The binder, a nanobody, covers a patch of a DinB family protein from Brevibacillus agri where two short strands and the loop between them meet neighbouring helices and a second loop. All structures and changes in binding here are predictions, not measurements.

Target sequence: MLGHLCDSAINNLARFVRAQTEQPYALIPYQQDEWVKAQAYQARPAFEIVQLWSSLNRSVVAVMAAMPPAACEHACILADGTTVSLRWLMEDYVAHMGHHLGQLSGSLARARRLTSIPFGDALRAQK

Starting nanobody, numbered sequentially along the chain: QVQLVESGGGLVQAGGSLRLSCTASGRPISNFLVAWFRQAPGKERDRVSAIYAREGSTWYHDSVKGRFTISRDNAKNTVYLQMNSLKPEDTAVYYCAATRPRPDLGPNAYDYWGQGTQVTVSS

Here is the predicted structure of the unmutated complex.
């Protein structure tokens, strides 16, 4: 579960960096099942995966916070050929992750760690 | 959990116009990427147009650019396809489809589908 969120963070961090200078940016899709298999999350301690998720998403926040406002409007071409803004792509990432985290039952420590990552503040700074 | 119902199909002469409607129930259309697909007999189903219903960003297949317009009315939970300057090659069953926006999905990976509405363009 959390491992696929790490893979999402890795791929989207790369997208948010590259789309600032590649205009328009053609998104490179990834295959979730092949990524989870290659990362071998089931053979790794759960605490290590939580730390990885946290560190990756702190980097995502740093990229969002430092992004020049004009870059948020750069065109991104999705896997299906449609064009959206980088702002849309970043908002989609946060919404998608929030959906999956809402599905994690009963972990108070995970909820506290996740609510401490300031995605909303970073996105608001770009307005 | 979402049902889609198409309407507005029919028989029209070449050069004419039709407006298709896709009304959603169960969840707000504004949560979805909504597309119109068409399938002529013996052909593969092709995506004609798409709209991100929240933001209004659109996409058009080259064969319909300038003739077809996709739009939404989120208050009526409805997406429209205005089809102008219709040609006999536009004859097909037209399907409404919806999916949660997912940047990594290809053009045909939609979760919810309507039953389809026939559009027939006569010479």
């Amino acid at each position: 579960m959390l491992g696929h969120l790490c893979d999402s963070a890795i791929n989207n961090l790369a997208r948010f960096v590259r789309a600032q200078t590649e205009q328009p940016y053609a998104l490179i899709p990834y295959q979730q099942d092949e990524w989870v298999k290659a990362q071998a999350y089931q053979a790794r301690p759960a605490f290590e995966i939580v730390q990885l998720w946290s560190s990756l998403n702190r980097s995502v926040v740093a990229v969002m916070a430092a992004m020049p406002p004009a870059a948020c409007e750069h065109a991104c071409i999705l896997a299906d050929g449609t064009t959206v803004s980088l702002r849309w792509l970043m908002e989609d990432y946060v919404a998608h992750m929030g959906h999956h985290l809402g599905q994690l039952s009963g972990s108070l420590a995970r909820a506290r760690r996740l609510t401490s990552i300031p995605f909303g503040d970073a996105l608001r700074a770009q307005k | 959990q979402v049902q889609l119902v198409e309407s507005g199909g029919g028989l029209v002469q070449a050069g004419g116009s039709l407006r298709l409607s896709c009304t959603a129930s169960g969840r707000p259309i504004s949560n979805f990427l909504v597309a119109w697909f068409r399938q002529a007999p013996g052909k593969e189903r092709d995506r004609v147009s798409a709209i991100y219903a929240r933001e209004g960003s659109t996409w058009y297949h080259d064969s319909v650019k300038g003739r077809f317009t996709i739009s939404r009315d989120n208050a009526k939970n409805t997406v429209y396809l205005q089809m102008n300057s219709l040609k006999p090659e536009d004859t097909a069953v037209y399907y409404c489809a919806a999916t949660r926006p997912r940047p990594d999905l290809g053009p045909n990976a939609y979760d919810y589908w309507g039953q389809g509405t026939q559009v027939t363009v006569s010479s």

At the start, the binder's framework R47 pairs with target D80, and Y52 in CDR2 lies against target L78, T82 and W88. In CDR3, P101 and P103 also rest on W88, while D104 reaches target R15, P29 and Y30.

## Design 1: P107S

Introducing P107S is predicted to raise binding to the target. In CDR3, P107 only grazes target A79 and D80, and serine makes no lasting contact, so the gain probably comes from letting the loop resettle. Binder R54 gains a salt bridge to E91, E55 a hydrogen bond to S85, and P103 a contact with L78. R47 loses some contact with D80, and Y52 moves its hydrogen bond from T82 to D80. This becomes the working design.

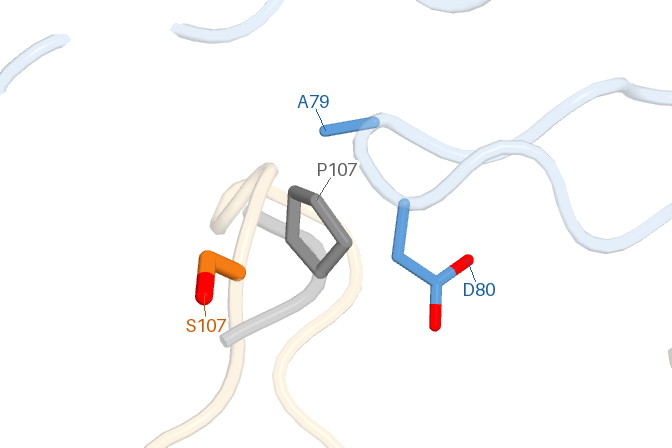
P107S near target A79 and D80, with the old side chain gray, the new one orange and target residues blue. Only one of the repeated predictions is pictured each time, with dashes for its possible hydrogen bonds; the text counts only contacts that most of the models share.

## Design 2: Y52F+R100M+N108R

The modelled interface after Y52F+R100M+N108R is much less stable. Phenylalanine keeps the ring of Y52 but cannot hydrogen-bond to target D80. The CDR3 residues R100 and N108 only brush the target. No reliable pose emerges, and the loss cannot be assigned to one mutation.

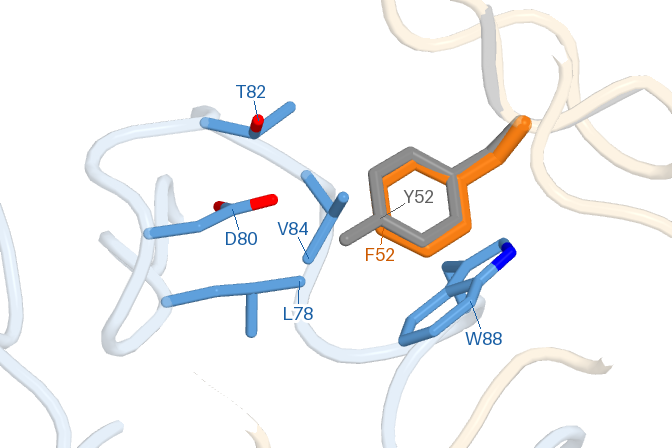
Y52F, laid onto the earlier pose, with target L78, D80, T82 and W88.

## Design 3: E55Y+R100K+N108L

The predicted verdict on E55Y+R100K+N108L is sharply reduced binding. E55 in CDR2 hydrogen-bonds to target S85 and leans on W88, and a bulky tyrosine may fit poorly there. The other two mutations affect marginal contacts but could still contribute, and the complex has no dependable pose.

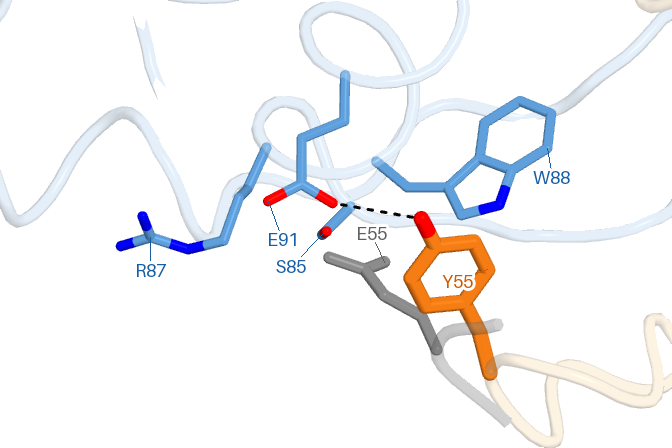
E55Y with target S85, R87, W88 and E91.

## Design 4: Y52F+E55P+D104G

Introducing Y52F+E55P+D104G is expected to lower binding greatly. The mutations remove the side-chain groups that bond to target D80, S85 and R15 respectively, while proline and glycine also alter backbone flexibility. Any of these could explain why no convincing pose remains.

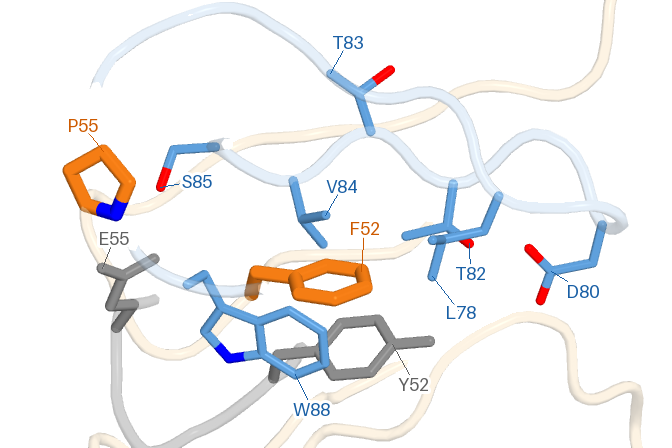
Y52F and E55P with target D80, T82, S85 and W88.

## Design 5: Y52F+P101H+L105W

After Y52F+P101H+L105W, the predicted interface is far less stable. Besides removing the hydroxyl of Y52, this design replaces the compact proline on target W88 and puts a large ring beside A79 and D80. Crowding is possible, but the pose is too uncertain to show it.

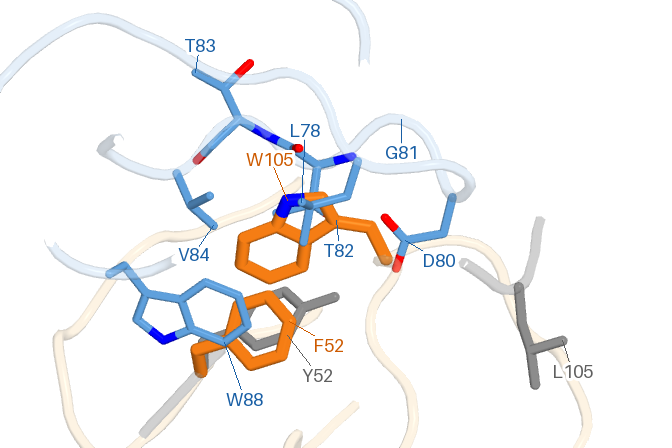
Y52F and L105W, laid onto the earlier pose, with target L78, D80, T82 and W88.

## Design 6: L33A+S57G+P103V

The computed verdict on L33A+S57G+P103V is much weaker binding. L33 in CDR1 and S57 in CDR2 make little or no contact. P103 sits against target L78, W88 and L89, with a backbone hydrogen bond to A79. Valine is also hydrophobic but may not hold the same turn. That remains an inference, with three changes and no reliable pose.

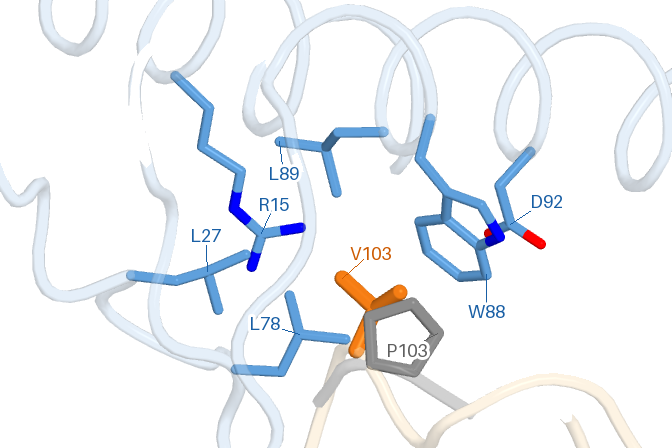
P103V with target L78, W88, L89 and D92.

## Design 7: P101Y+L105I+G106R

Introducing P101Y+L105I+G106R is predicted to lower binding steeply. A large ring again replaces the proline on target W88, and arginine replaces a flexible glycine near A79 and D80. CDR3 may be unable to accommodate the bulk, though the placement is too doubtful to tell.

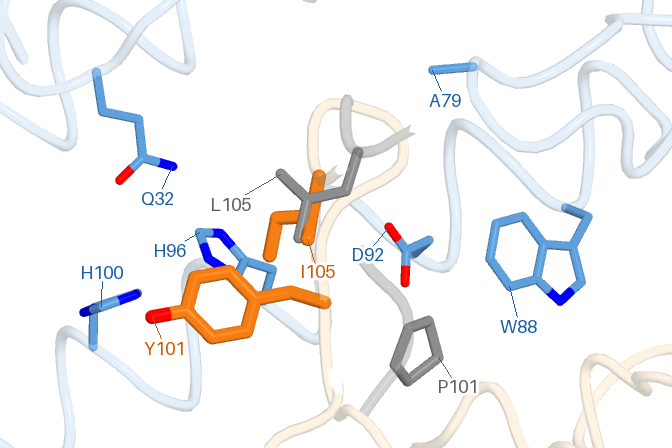
P101Y and L105I with target A79, W88, D92 and H96.

## Design 8: D104A

The interface after D104A is predicted to be far less stable. The binder's aspartate forms a salt bridge with target R15, hydrogen-bonds to the backbone of Y30, and nestles against P29 and Y30. Alanine has no carboxylate for either bond. This mutation alone leaves no dependable pose, which suggests that D104 is an anchor.

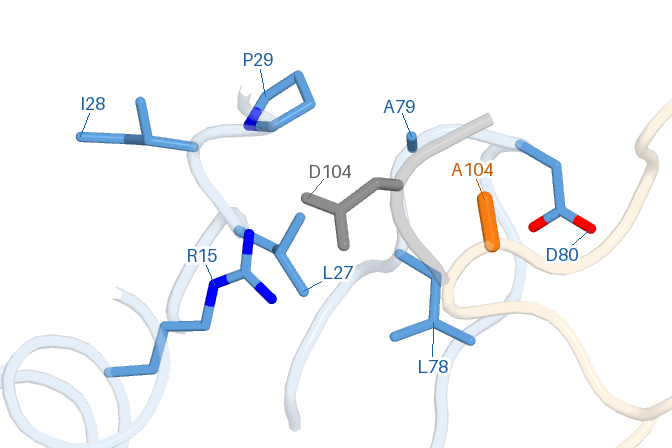
D104A, laid onto the earlier pose, with target R15, I28 and P29.

## Design 9: L33K

The predicted verdict on L33K is reduced binding. L33 has no lasting target contact, and the lysine variant has no clear pose, so contacts do not explain the loss. The working design still carries only P107S.

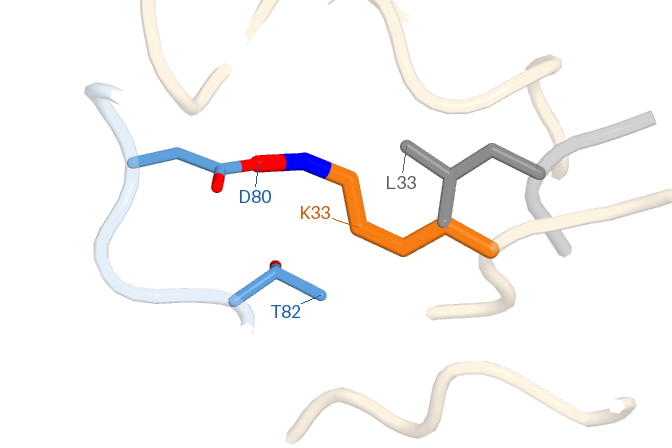
L33K with target D80 and T82.

## Design 10: L33K+Y52V+G106N

Introducing L33K+Y52V+G106N is predicted to raise binding greatly. The pose shifts, and K33 forms a salt bridge with target D80 while touching and hydrogen-bonding to T82. V52 gives up the tyrosine's contacts and rests on V84, and N106 only skims A79. Binder R102 gains contact with D80, including a backbone hydrogen bond, while P103 leaves W88.

Lysine alone was unfavourable, so its value depends on the accompanying changes. Plausibly the smaller valine opens the space by D80 and T82 that tyrosine occupied, although no variant separates this from G106N. All three mutations enter the working design.

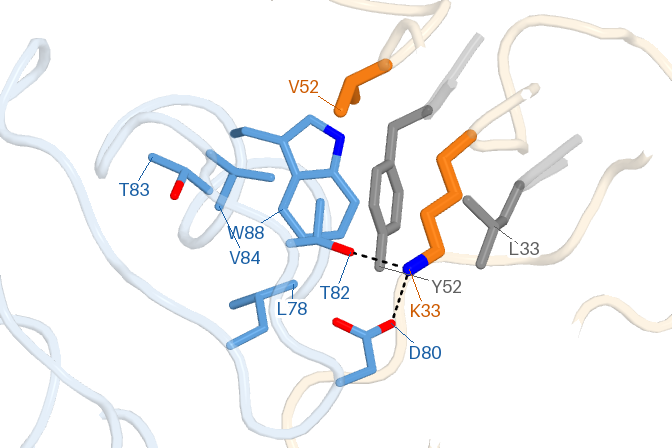
Y52V and L33K with target D80, T82, V84 and W88.

## Design 11: K33H+V52T+D104S

The modelled interface after K33H+V52T+D104S is much less stable, with no trustworthy pose. Histidine is shorter than lysine and mostly neutral, a poorer partner for target D80. Threonine puts a hydroxyl by hydrophobic V84, and serine cannot form a salt bridge with R15. The last change echoes D104A, but all three may matter.

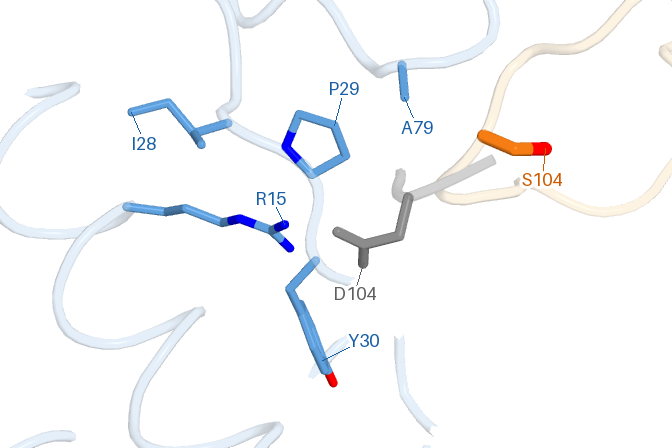
D104S, laid onto the earlier pose, with target R15, P29 and Y30.

## Design 12: F32Y+L105S+N106G

The computed verdict on F32Y+L105S+N106G is improved binding. Position 32 in CDR1 makes no lasting contact before or after. S105 keeps the leucine's backbone hydrogen bond to target D80, and the restored G106 only brushes A79 and D80. These contacts do not explain the gain, though they suggest that N106 is dispensable. All three mutations join the working design.

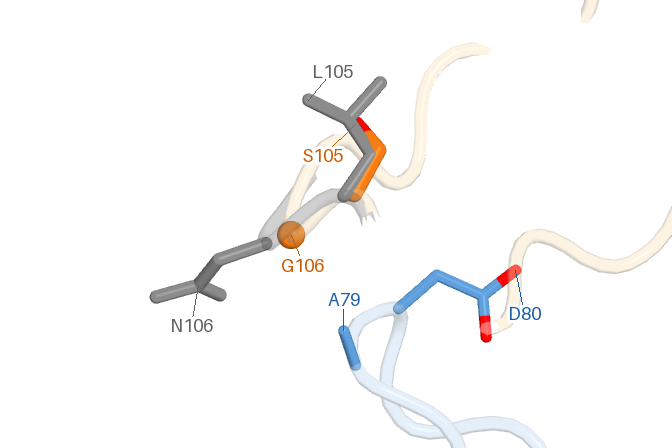
L105S and N106G with target A79 and D80.

## Design 13: E55W+S57V+R102F

Introducing E55W+S57V+R102F is expected to lower binding severely, and no clear pose remains. E55 now hydrogen-bonds to both the side chain and backbone of target S85, and S57 to the backbone of T83. Bulkier hydrophobic residues probably suit this polar strand edge poorly. R102 bonds to D80 through its backbone, which phenylalanine could retain, but its positive charge beside that acid is lost.

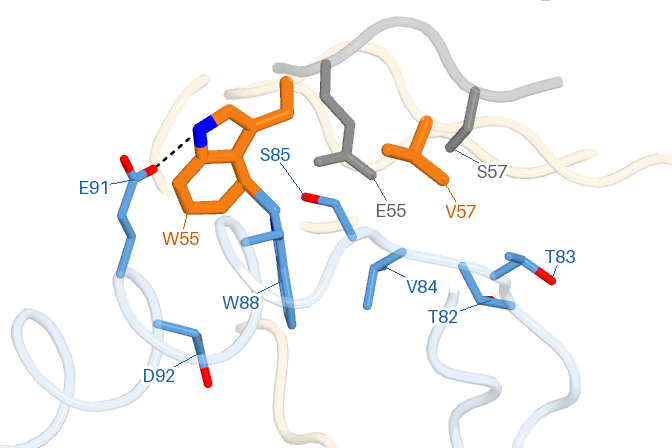
E55W and S57V with target T83, V84, S85 and W88.

## Design 14: P28T+S105G+S107P

After P28T+S105G+S107P, the predicted interface is far less stable. Position 28 in CDR1 stays out of contact, and G105 keeps the backbone bond to target D80. The restored P107 presses on D80, and binder R47 gains a salt bridge and hydrogen bond there. However, R102 loses its backbone bonds to D80, and E55 leaves V84. The trade appears unfavourable, consistent with design 1, though proline is not isolated here.

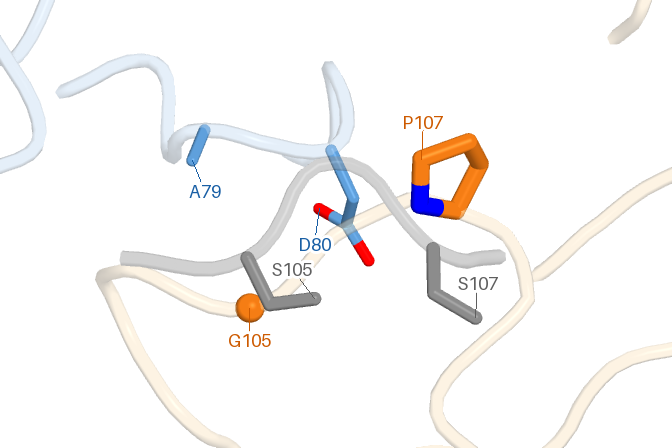
S105G and S107P with target A79 and D80.

## Design 15: R102E+P103I+D104L

The predicted verdict on R102E+P103I+D104L is greatly reduced binding, without a reliable pose. Glutamate brings a like charge near target D80, isoleucine replaces the proline on L78, and leucine cannot pair with R15. Given D104A, losing the aspartate may be enough.

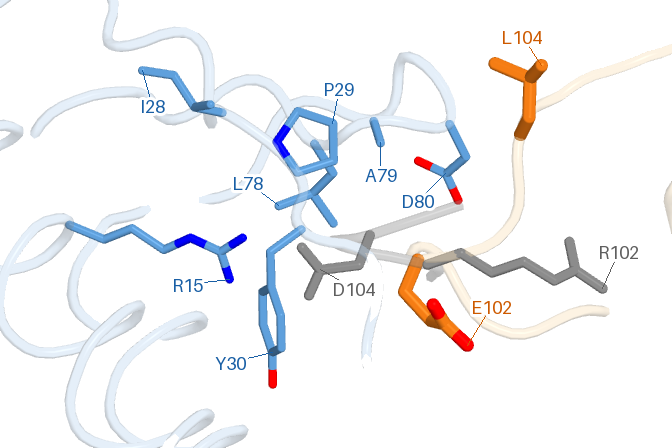
R102E and D104L, laid onto the earlier pose, with target R15, Y30 and D80.

## The resulting nanobody

Design 12 is the best overall, differing from the start by F32Y+L33K+Y52V+L105S+P107S. Its predicted binding is far better than the start's, and its modelled interface is moderately confident.

Final sequence: QVQLVESGGGLVQAGGSLRLSCTASGRPISNYKVAWFRQAPGKERDRVSAIVAREGSTWYHDSVKGRFTISRDNAKNTVYLQMNSLKPEDTAVYYCAATRPRPDSGSNAYDYWGQGTQVTVSS

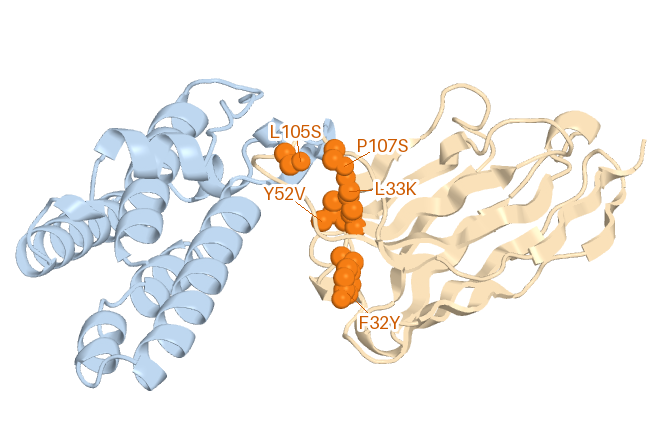
The final complex, with the target pale blue, the binder pale orange and side chains that differ from the start as orange spheres.

## What the target wants

The predictions favor two charged anchors. One is binder D104 against target R15 and the Y30 backbone, the best-supported requirement. The other is K33 against target D80 and T82, favored in combination with a small hydrophobic V52 on V84.

Between these anchors, the modelled CDR3 backbone at 102, 103 and 105 bonds to target A79 and D80, with compact P101 on W88 and P103 on L78. Serine is favored over proline at 107. In CDR2, polar S57 and E55 meet target T83 and S85, and R54 lies on W88 while pairing with E91.

The predictions argue against removing the acid at 104, or adding K33 on its own while Y52 remains. Bulky rings at 55 or 101, replacing P103, and an acid at 102 also look unfavourable, though these were tested only alongside other mutations.